Designing an antibody Fv against a RelE/ParE family toxin

How does an antibody grip a surface where greasy side chains lie among charged ones? This site, on a type II toxin-antitoxin system RelE/ParE family toxin, mixes leucines and valines with lysines and acidic residues across helices and a strand. Covering nonpolar surface is generally favorable, but taking water away from a charge has a cost, and a binder has to balance the two.

The target sequence is: MKLKVLPRAVRDLAGIHAYIGADNEAAADAVAARIKKSLVLITLRPEIGRPTPQSRIREHSVPGLPYVLPYRVRGETVEVLRVFHTSRERPSKWIG

The starting Fv, with its heavy and light variable domains, is: VH: QITLKESGPTLVKPTQTLTLTCTFSGFEDYNFFDGFSWIRQPPGKALEWLASIYTDDRKKYNPSLKSRLTVTKDTSKNQVVLTMTNMDPVDTATYYCARIDLIEGTYWGQGTLVTVSS VL: DIQMTQSPSSLSTSVGDRVTITCRASQDIGDSVAWYQQKPGKAPKLLIYDATNLASGVASRFSGSGSGTDFTFTISSLQPEDVATYFCQQDYNGRWTFGQGTKLEIK

A model of the two together, with the target as the first chain:
Amino acid sequence: MKLKVLPRAVRDLAGIHAYIGADNEAAADAVAARIKKSLVLITLRPEIGRPTPQSRIREHSVPGLPYVLPYRVRGETVEVLRVFHTSRERPSKWIG
Amino acid sequence: QITLKESGPTLVKPTQTLTLTCTFSGFEDYNFFDGFSWIRQPPGKALEWLASIYTDDRKKYNPSLKSRLTVTKDTSKNQVVLTMTNMDPVDTATYYCARIDLIEGTYWGQGTLVTVSS
Amino acid sequence: DIQMTQSPSSLSTSVGDRVTITCRASQDIGDSVAWYQQKPGKAPKLLIYDATNLASGVASRFSGSGSGTDFTFTISSLQPEDVATYFCQQDYNGRWTFGQGTKLEIK
């Protein structure tokens, strides 16, 4: 499987890294590294995410961190839609 | 297929600034963790990482060399550029460009030998 | 910064033998280790990433193990084409450091 982090998810990641990194670059790198492992995991095993009401969209909760990765499989590619902080109000749809 | 080619001068005099260009092709997708790195290897010695630049233009530098290094990327030209100031004979090495791909790992160019001498 | 101490510095053994190379990190780096093969005059070739994952197109006789500070690279049955220098690399904090390498030769 291939991985494609969509533009909104890229901005989410950059925002998370910049926010934490303003106070502690090492902490920002550590959070980024844990999200990185989750991205690899869902690419290798795309079935592990929980189903959502939107067809073909699944969610993976990043272990030990307050982030969820909504993603979908398109052909041979895992597309990551967001890197979403769980304390925020969830949208009614991840895409659309 | 991803291809990477380093280009620039093969001979540089002490104190001059080295500019190396990495030209890449076959690169269609990338994400936050994808990017490029510059690494060097003095003849018969260990590899030394110089700098990395990522999709969002985030940069990391080897702390011991940071004051001498600048890395930039121009995706419209498919190029990553390394500038290293105040070259010295101890900087003689093969310089590699590498592509960082989160899923498929790291791909290296052939390298280019840069000799620093009078 | 994070140092990678690799052992042994050289190794001479026979075709078919099991080869083991180790790296030790100066701090806990999880599984953030890669293993490379480099032949003279050539660029390094990635063999193992994230300590245990085989890179695409790499023969299954190569493997990696470990986490934290201690990592092992193994060739289960040495082949003639495996003569090379092997080294570990960490990227835990995005600042890479490399082991000094292990020169592997056939008796």
């Amino acid at each position: 499987m291939k991985l494609k982090v969509l533009p909104r998810a890229v901005r989410d990641l950059a925002g998370i890294h910049a926010y934490i990194g303003a106070d502690n670059e090492a902490a920002a790198d550590a959070v980024a590294a844990r999200i990185k492992k989750s991205l690899v995991l869902i690419t290798l095993r795309p079935e592990i995410g929980r189903p959502t009401p939107q067809s073909r969209i699944r969610e993976h909760s990043v272990p030990g961190l307050p982030y969820v990765l909504p993603y979908r499989v398109r052909g041979e590619t895992v597309e990551v839609l967001r890197v979403f902080h769980t304390s925020r109000e969830r949208p009614s749809k991840w895409i659309g | 297929q991803i291809t990477l080619k380093e280009s620039g001068p093969t001979l540089v005099k002490p104190t001059q600034t080295l500019t190396l260009t990495c030209t890449f092709s076959g690169f269609e997708d990338y994400n936050f963790f994808d990017g490029f790195s510059w690494i060097r290897q003095p003849p018969g010695k260990a590899l030394e990482w110089l700098a990395s630049i990522y999709t969002d233009d985030r940069k990391k530098y080897n702390p011991s060399l940071k004051s001498r290094l600048t890395v930039t990327k121009d995706t419209s030209k498919n190029q990553v550029v390394l500038t290293m100031t105040n070259m010295d004979p101890v900087d003689t090495a093969t310089y590699y460009c590498a592509r960082i791909d989160l899923i498929e790992g790291t791909y290296w160019g052939q390298g280019t030998l840069v000799t620093v001498s009078s | 910064d994070i140092q990678m101490t690799q052992s042994p510095s050289s190794l001479s053994t026979s075709v078919g033998d099991r080869v083991t190379i180790t790296c030790r990190a100066s701090q806990d780096i999880g599984d953030s280790v890669a293993w490379y093969q480099q032949k003279p005059g050539k660029a390094p070739k990635l063999l193992i990433y994230d300590a245990t994952n085989l890179a695409s197109g790499v023969a299954s006789r190569f493997s990696g193990s470990g986490s934290g500070t201690d990592f092992t690279f193994t060739i289960s049955s040495l082949q003639p084409e495996d003569v090379a220098t092997y080294f570990c690399q960490q990227d835990y904090n995005g600042r890479w450091t490399f082991g000094q390498g292990t020169k592997l030769e056939i008796k």

All structures and binding effects described here are computed, and none is measured. Residues are numbered sequentially along each chain, without an antibody numbering scheme. Binder residues are marked heavy or light, and each mutant is made from the template, meaning the best design so far.

Light D91, in CDR-L3, forms a salt bridge with target K36. Is light D91->Q likely to hurt the interaction? No, predicted binding stays about the same, and the template is kept. The glutamine has no lasting contact with the target, which suggests that the bridge contributes little, perhaps because water solvates these charges about as well as they satisfy each other.

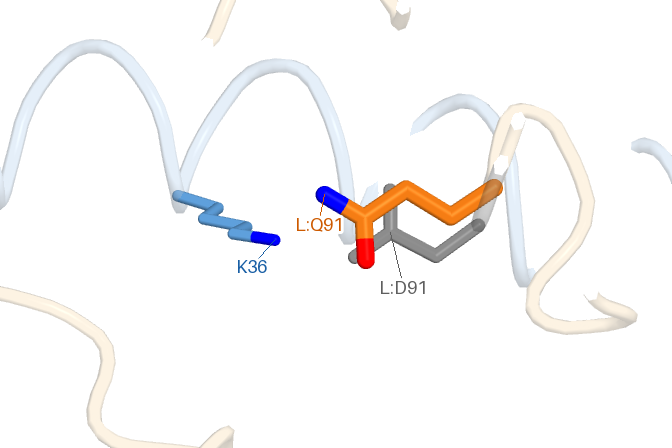
Light D91->Q is shown by target K36, with the old side chain gray, the new one orange and the target blue. Each close-up shows one of several predicted models, with close polar atoms joined by dashes; the text goes by what most predictions agree on, which may be fewer bonds.

Heavy F32, in CDR-H1, lies against target L13, A14 and H17. Should heavy F32->P be a priority when choosing binders to make? Yes, predicted binding rises, and this mutant becomes the template. Proline rests on target V5 and V10 instead, and heavy Y30 gains a backbone-to-backbone hydrogen bond with target V5. Heavy F33 loses target A32, and heavy K60 loses its bridge to target E25. The small, rigid proline probably lets the loop settle along the target strand, outweighing those losses.

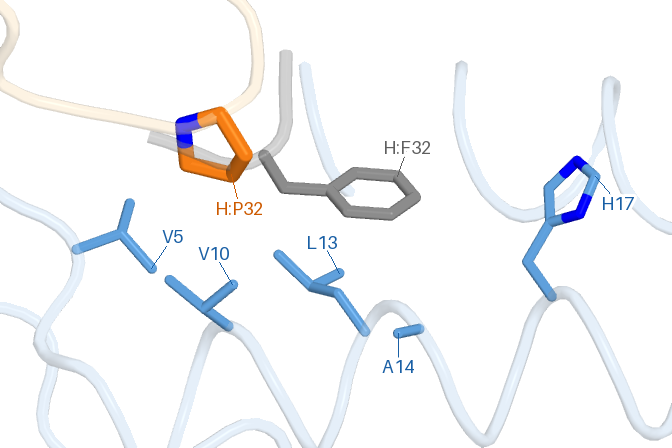
Heavy F32->P is shown with target V5, V10, L13, A14 and H17.

Light N53, in CDR-L2, has no stable contact with the target. Should light N53->R be considered a gain-of-binding edit? Yes, the predicted gain is large, and the edit joins the template. Arginine lies against target L44, while heavy N31 picks up target L3. No salt bridge appears, so the likely benefit is reach: the long side chain can cover a leucine that asparagine leaves alone.

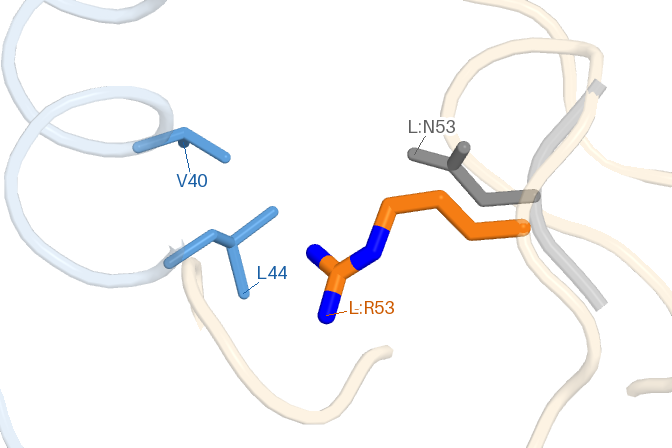
Light N53->R is shown with target V40 and L44.

Heavy L102, in CDR-H3, touches target K36 and V40, and light D91 now only grazes target K36. Would heavy L102->V + light D91->L hurt the interaction? No, it is predicted to stay about the same, and the template stands. Valine keeps the same partners, while the new light-chain leucine finds none. A smaller branched hydrocarbon seems adequate at heavy 102, although the paired edits could mask each other.

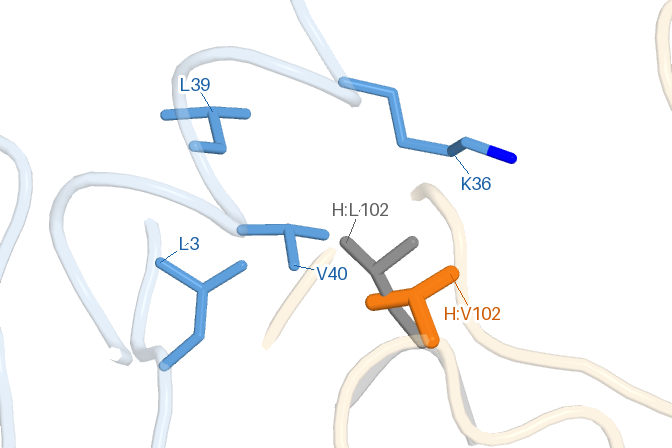
Heavy L102->V is shown with target L3, K36, L39 and V40.

With heavy L102 on target K36 and V40, and light R53 on target L44, does heavy L102->Y + light R53->K deserve priority? No, predicted binding falls sharply. The mutant cannot be placed reliably on the target, so no contacts are available to explain the result. Tyrosine may be too bulky, or lysine may lack arginine's broad, flat tip, but the effects cannot be separated.

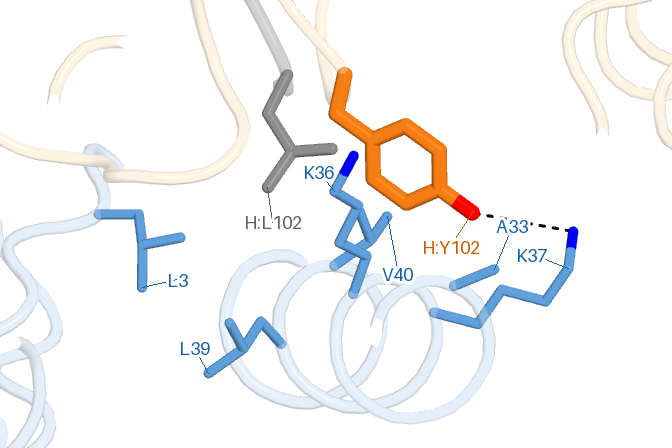
Heavy L102->Y is shown with target L3, A33, K36, K37, L39 and V40.

Heavy P32 sits against target V5. Does the reversal heavy P32->F gain binding? No, the predicted loss is large. Phenylalanine returns to target L13, A14 and H17, heavy F33 regains target A32, and heavy N31 hydrogen-bonds to the backbone of target L3 and V5. However, the backbone bond between heavy Y30 and target V5 disappears. The way the loop meets the strand seems to matter more than the length of the contact list.

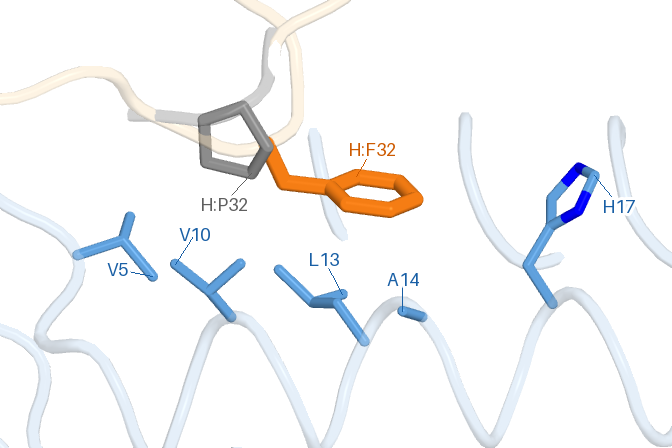
Heavy P32->F is shown with target V5, V10, L13, A14 and H17.

Heavy I103, in CDR-H3, nestles among target L3, V40 and T43, while light R53 covers target L44. Is heavy I103->N + light R53->Y likely to hurt? Yes, modelled binding is far weaker. Asparagine touches target K2 and L3 and hydrogen-bonds to the latter's backbone, but it leaves the helix, and tyrosine finds no steady partner. CDR-H1 also shifts its contacts: heavy N31 bonds to the strand's backbone, heavy F33 reaches target A32, and heavy Y30 loses its bond to target V5. Lost nonpolar contact at either edited position could be responsible.

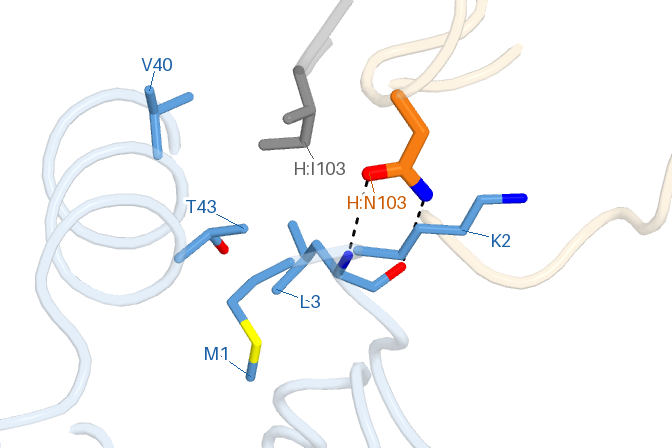
Heavy I103->N is shown with target M1, K2, L3, V40 and T43.

Light N93, in CDR-L3, leans on target D29. Should light N93->L be prioritized? There is no particular reason to, since predicted binding is about unchanged, and the template stays. Leucine touches target D29 and A30, and heavy P32 adds target L13. Extra hydrocarbon beside a charged residue apparently earns little.

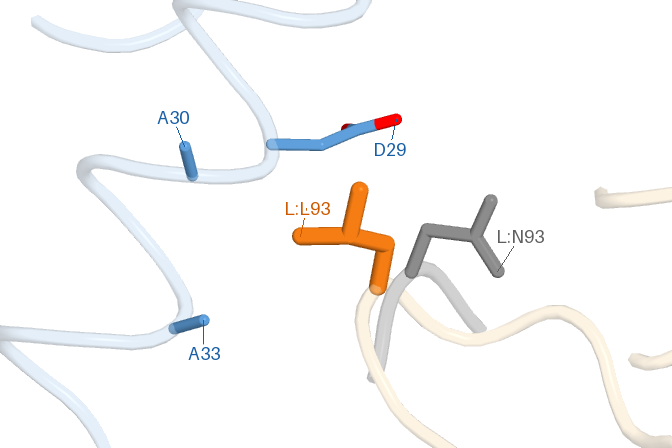
Light N93->L is shown with target D29, A30 and A33.

Light D31, in CDR-L1, lies against target K37 and forms a salt bridge with it. Should light D31->G count as a gain of binding? No, the predicted effect is neutral, and the edit is not kept. Glycine gives up the contact at no evident cost, suggesting that this charge pair, too, barely repays the water it displaces.

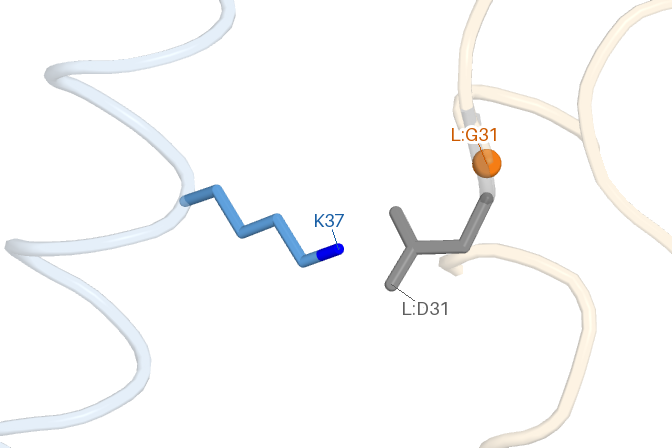
Light D31->G is shown with target K37.

Heavy I103 spans target L3 on the strand and target V40 and T43 on the helix. Would heavy I103->G harm the interaction? Yes, the predicted harm is severe. Glycine holds nothing on the target, and a new contact between heavy F33 and target A32 does not compensate. Because this edit is made alone, it points to the isoleucine as an anchor, probably one that fills a nonpolar hollow. Glycine may also loosen the loop.

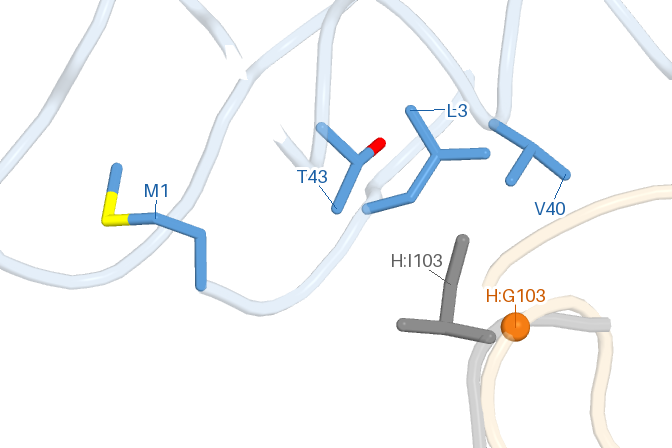
Heavy I103->G is shown with target M1, L3, V40 and T43.

Heavy N31 touches target L3 and V5, and heavy K60, in CDR-H2, pairs with target D29. Is heavy N31->F + heavy K60->H worth prioritizing? No, computed binding drops steeply. No trustworthy bound arrangement emerges, so contacts cannot say why. A ring crowding the target strand is one possibility, but this mutant does not isolate it.

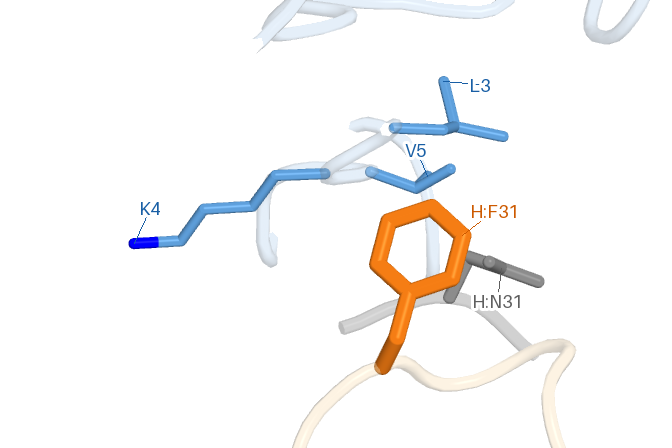
Heavy N31->F is shown with target L3, K4 and V5, with the mutant laid onto the template's pose.

Heavy N31 lies in CDR-H1 beside target L3 and V5. Is heavy N31->Y a gain-of-binding edit? No, it is predicted to lose a great deal of binding. Tyrosine keeps target L3 but loses target V5. The position probably has little room for an aromatic ring, which would also fit the phenylalanine mutant.

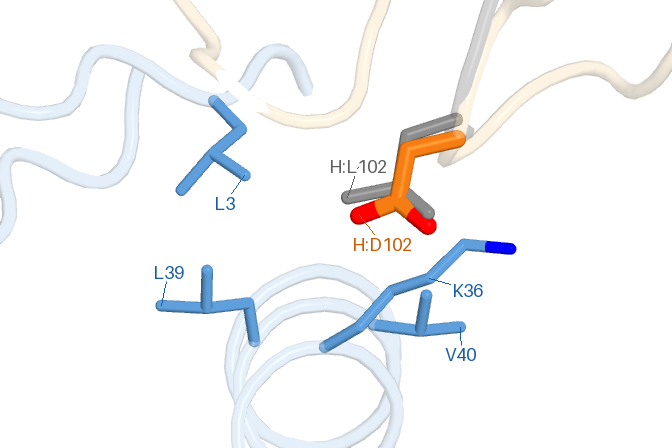
Heavy N31->Y is shown with target L3 and V5.

Heavy L102 rests on target K36 and V40. Is heavy L102->D likely to hurt? Yes, predicted binding is far weaker. Aspartate forms a salt bridge with target K36 but gives up target V40, and heavy N31 loses target V5, while heavy F33 gains target A32. The bridge probably cannot pay for placing a charge in nonpolar surroundings and uncovering the valine.

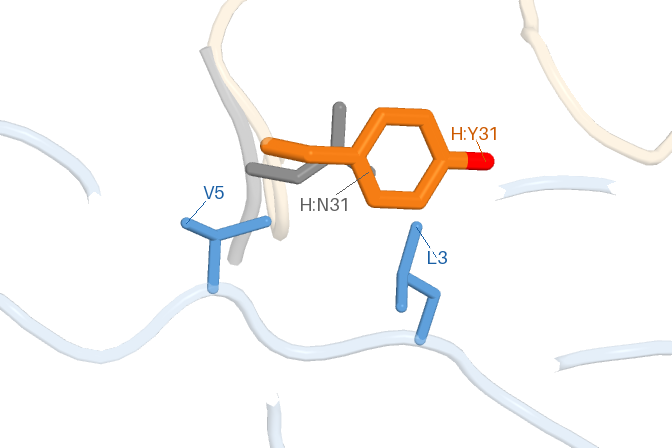
Heavy L102->D is shown with target L3, K36, L39 and V40.

Heavy K60 makes a salt bridge with target D29. Should heavy K60->Y be given priority? There is no special reason, as predicted binding hardly moves and the template remains. Tyrosine makes no persistent contact, so this bridge also looks dispensable. That makes the phenylalanine the likelier cause of the loss with heavy N31->F + heavy K60->H.

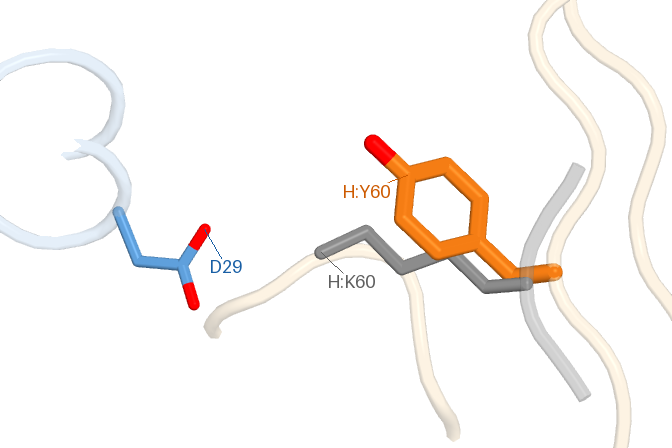
Heavy K60->Y is shown with target D29.

Heavy L102 covers target V40 as well as K36. Does heavy L102->Q gain binding? No, it loses binding in the prediction. Glutamine stays on target K36 but leaves target V40; heavy N31 again loses target V5, and heavy F33 gains target A32. Since even an uncharged polar group fares worse than leucine, the position appears to need hydrocarbon against the valine.

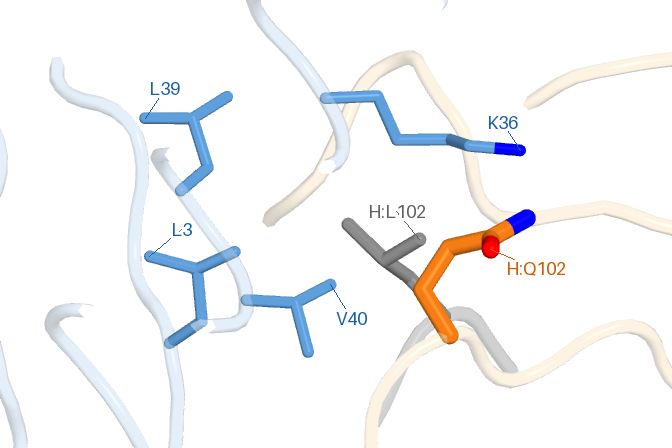
Heavy L102->Q is shown with target L3, K36, L39 and V40.

Heavy Y30 touches target K4 and shares a backbone hydrogen bond with target V5, while heavy L102 meets target K36 and V40. Is heavy Y30->D + heavy L102->I likely to hurt? No, it is predicted to help, and this mutant becomes the template. Aspartate keeps the strand contacts and adds a salt bridge to target K4. Isoleucine keeps leucine's partners, and heavy F33 gains target A32. The benefit could come from the charge pair, the isoleucine's shape or both.

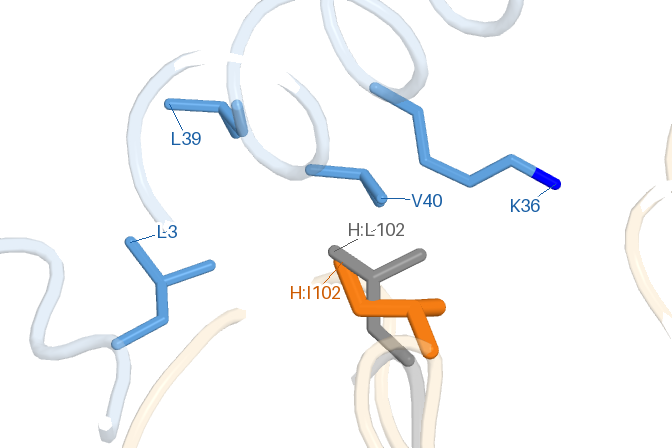
Heavy L102->I is shown with target L3, K36, L39 and V40.

Heavy I102 now sits on target K36 and V40. Should heavy I102->Q be prioritized? No, predicted binding falls a long way. Glutamine again holds only target K36. Heavy N31 loses target V5, and light S32 loses a hydrogen bond to target K37, although heavy P32 gains target V10. A polar residue here seems both to uncover the valine and to unsettle neighboring loops.

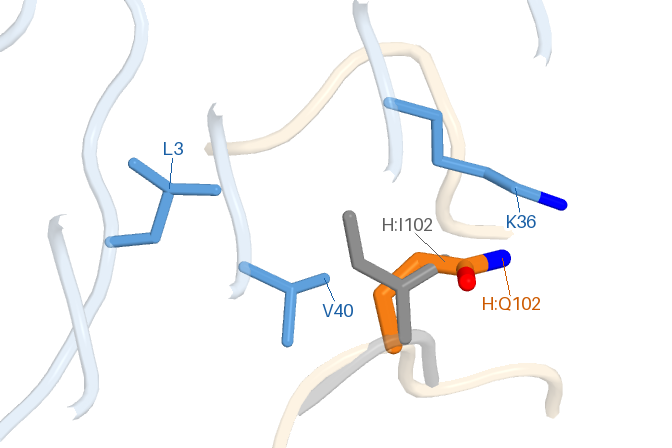
Heavy I102->Q is shown with target L3, K36 and V40.

Heavy D30 pairs with target K4 and bonds to the backbone of target V5, while heavy I102 touches target K36 and V40. Should heavy D30->N + heavy I102->Y be considered a gain-of-binding mutant? No, the computed loss is large. Tyrosine reaches target L3, K36, L39 and V40, and heavy N31 bonds to the backbone of target L3, but heavy N30 has no stable hold on the strand. The ring may displace CDR-H1, or the lost charge may release it; neither edit is tested alone.

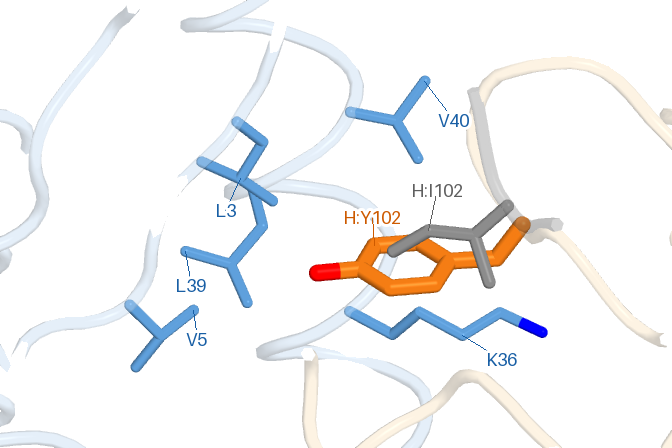
Heavy I102->Y is shown with target L3, V5, K36, L39 and V40.

The best design of the series carries heavy Y30->D + heavy F32->P + heavy L102->I + light N53->R. It is predicted to bind far better than the start, and its interface is modelled with confidence.

Its sequence is: VH: QITLKESGPTLVKPTQTLTLTCTFSGFEDDNPFDGFSWIRQPPGKALEWLASIYTDDRKKYNPSLKSRLTVTKDTSKNQVVLTMTNMDPVDTATYYCARIDIIEGTYWGQGTLVTVSS VL: DIQMTQSPSSLSTSVGDRVTITCRASQDIGDSVAWYQQKPGKAPKLLIYDATRLASGVASRFSGSGSGTDFTFTISSLQPEDVATYFCQQDYNGRWTFGQGTKLEIK

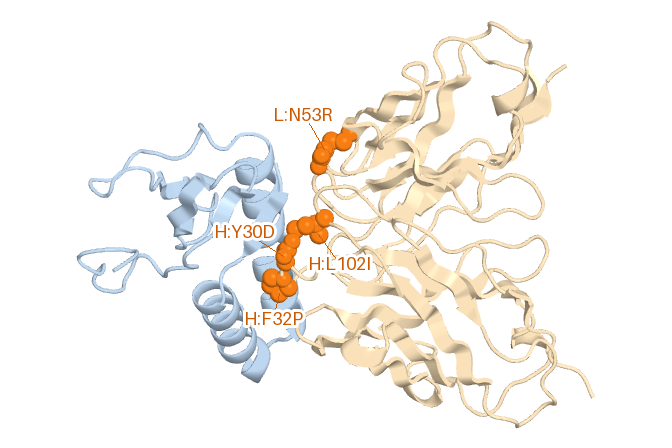
The whole final complex is shown with the target pale blue, the binder pale orange and the side chains that differ from the start as orange spheres.

Against this target, the predictions favor branched hydrocarbons in CDR-H3. Isoleucine at heavy 103 joins target L3 to V40 and T43, and isoleucine or leucine at heavy 102 covers target K36 and V40, with valine apparently tolerated. Arginine at light 53 extends that coverage to target L44.

Along the target strand, the predictions favor a compact CDR-H1, with proline at heavy 32, asparagine at heavy 31 and a backbone hydrogen bond from heavy 30 to target V5. Aspartate at heavy 30 suits target K4, though its own contribution is not isolated. Heavy F33 lies against target L13, A32, K36 and L39, but it is never varied.

The edits to avoid, on these predictions, are aromatic rings at heavy 31 or 32, polar or charged groups and probably tyrosine at heavy 102, and removal of the hydrocarbon at heavy 103. The salt bridges from light 31, light 91 and heavy 60 can each be given up with little predicted effect, so a close nonpolar fit and backbone pairing with the strand deserve attention first.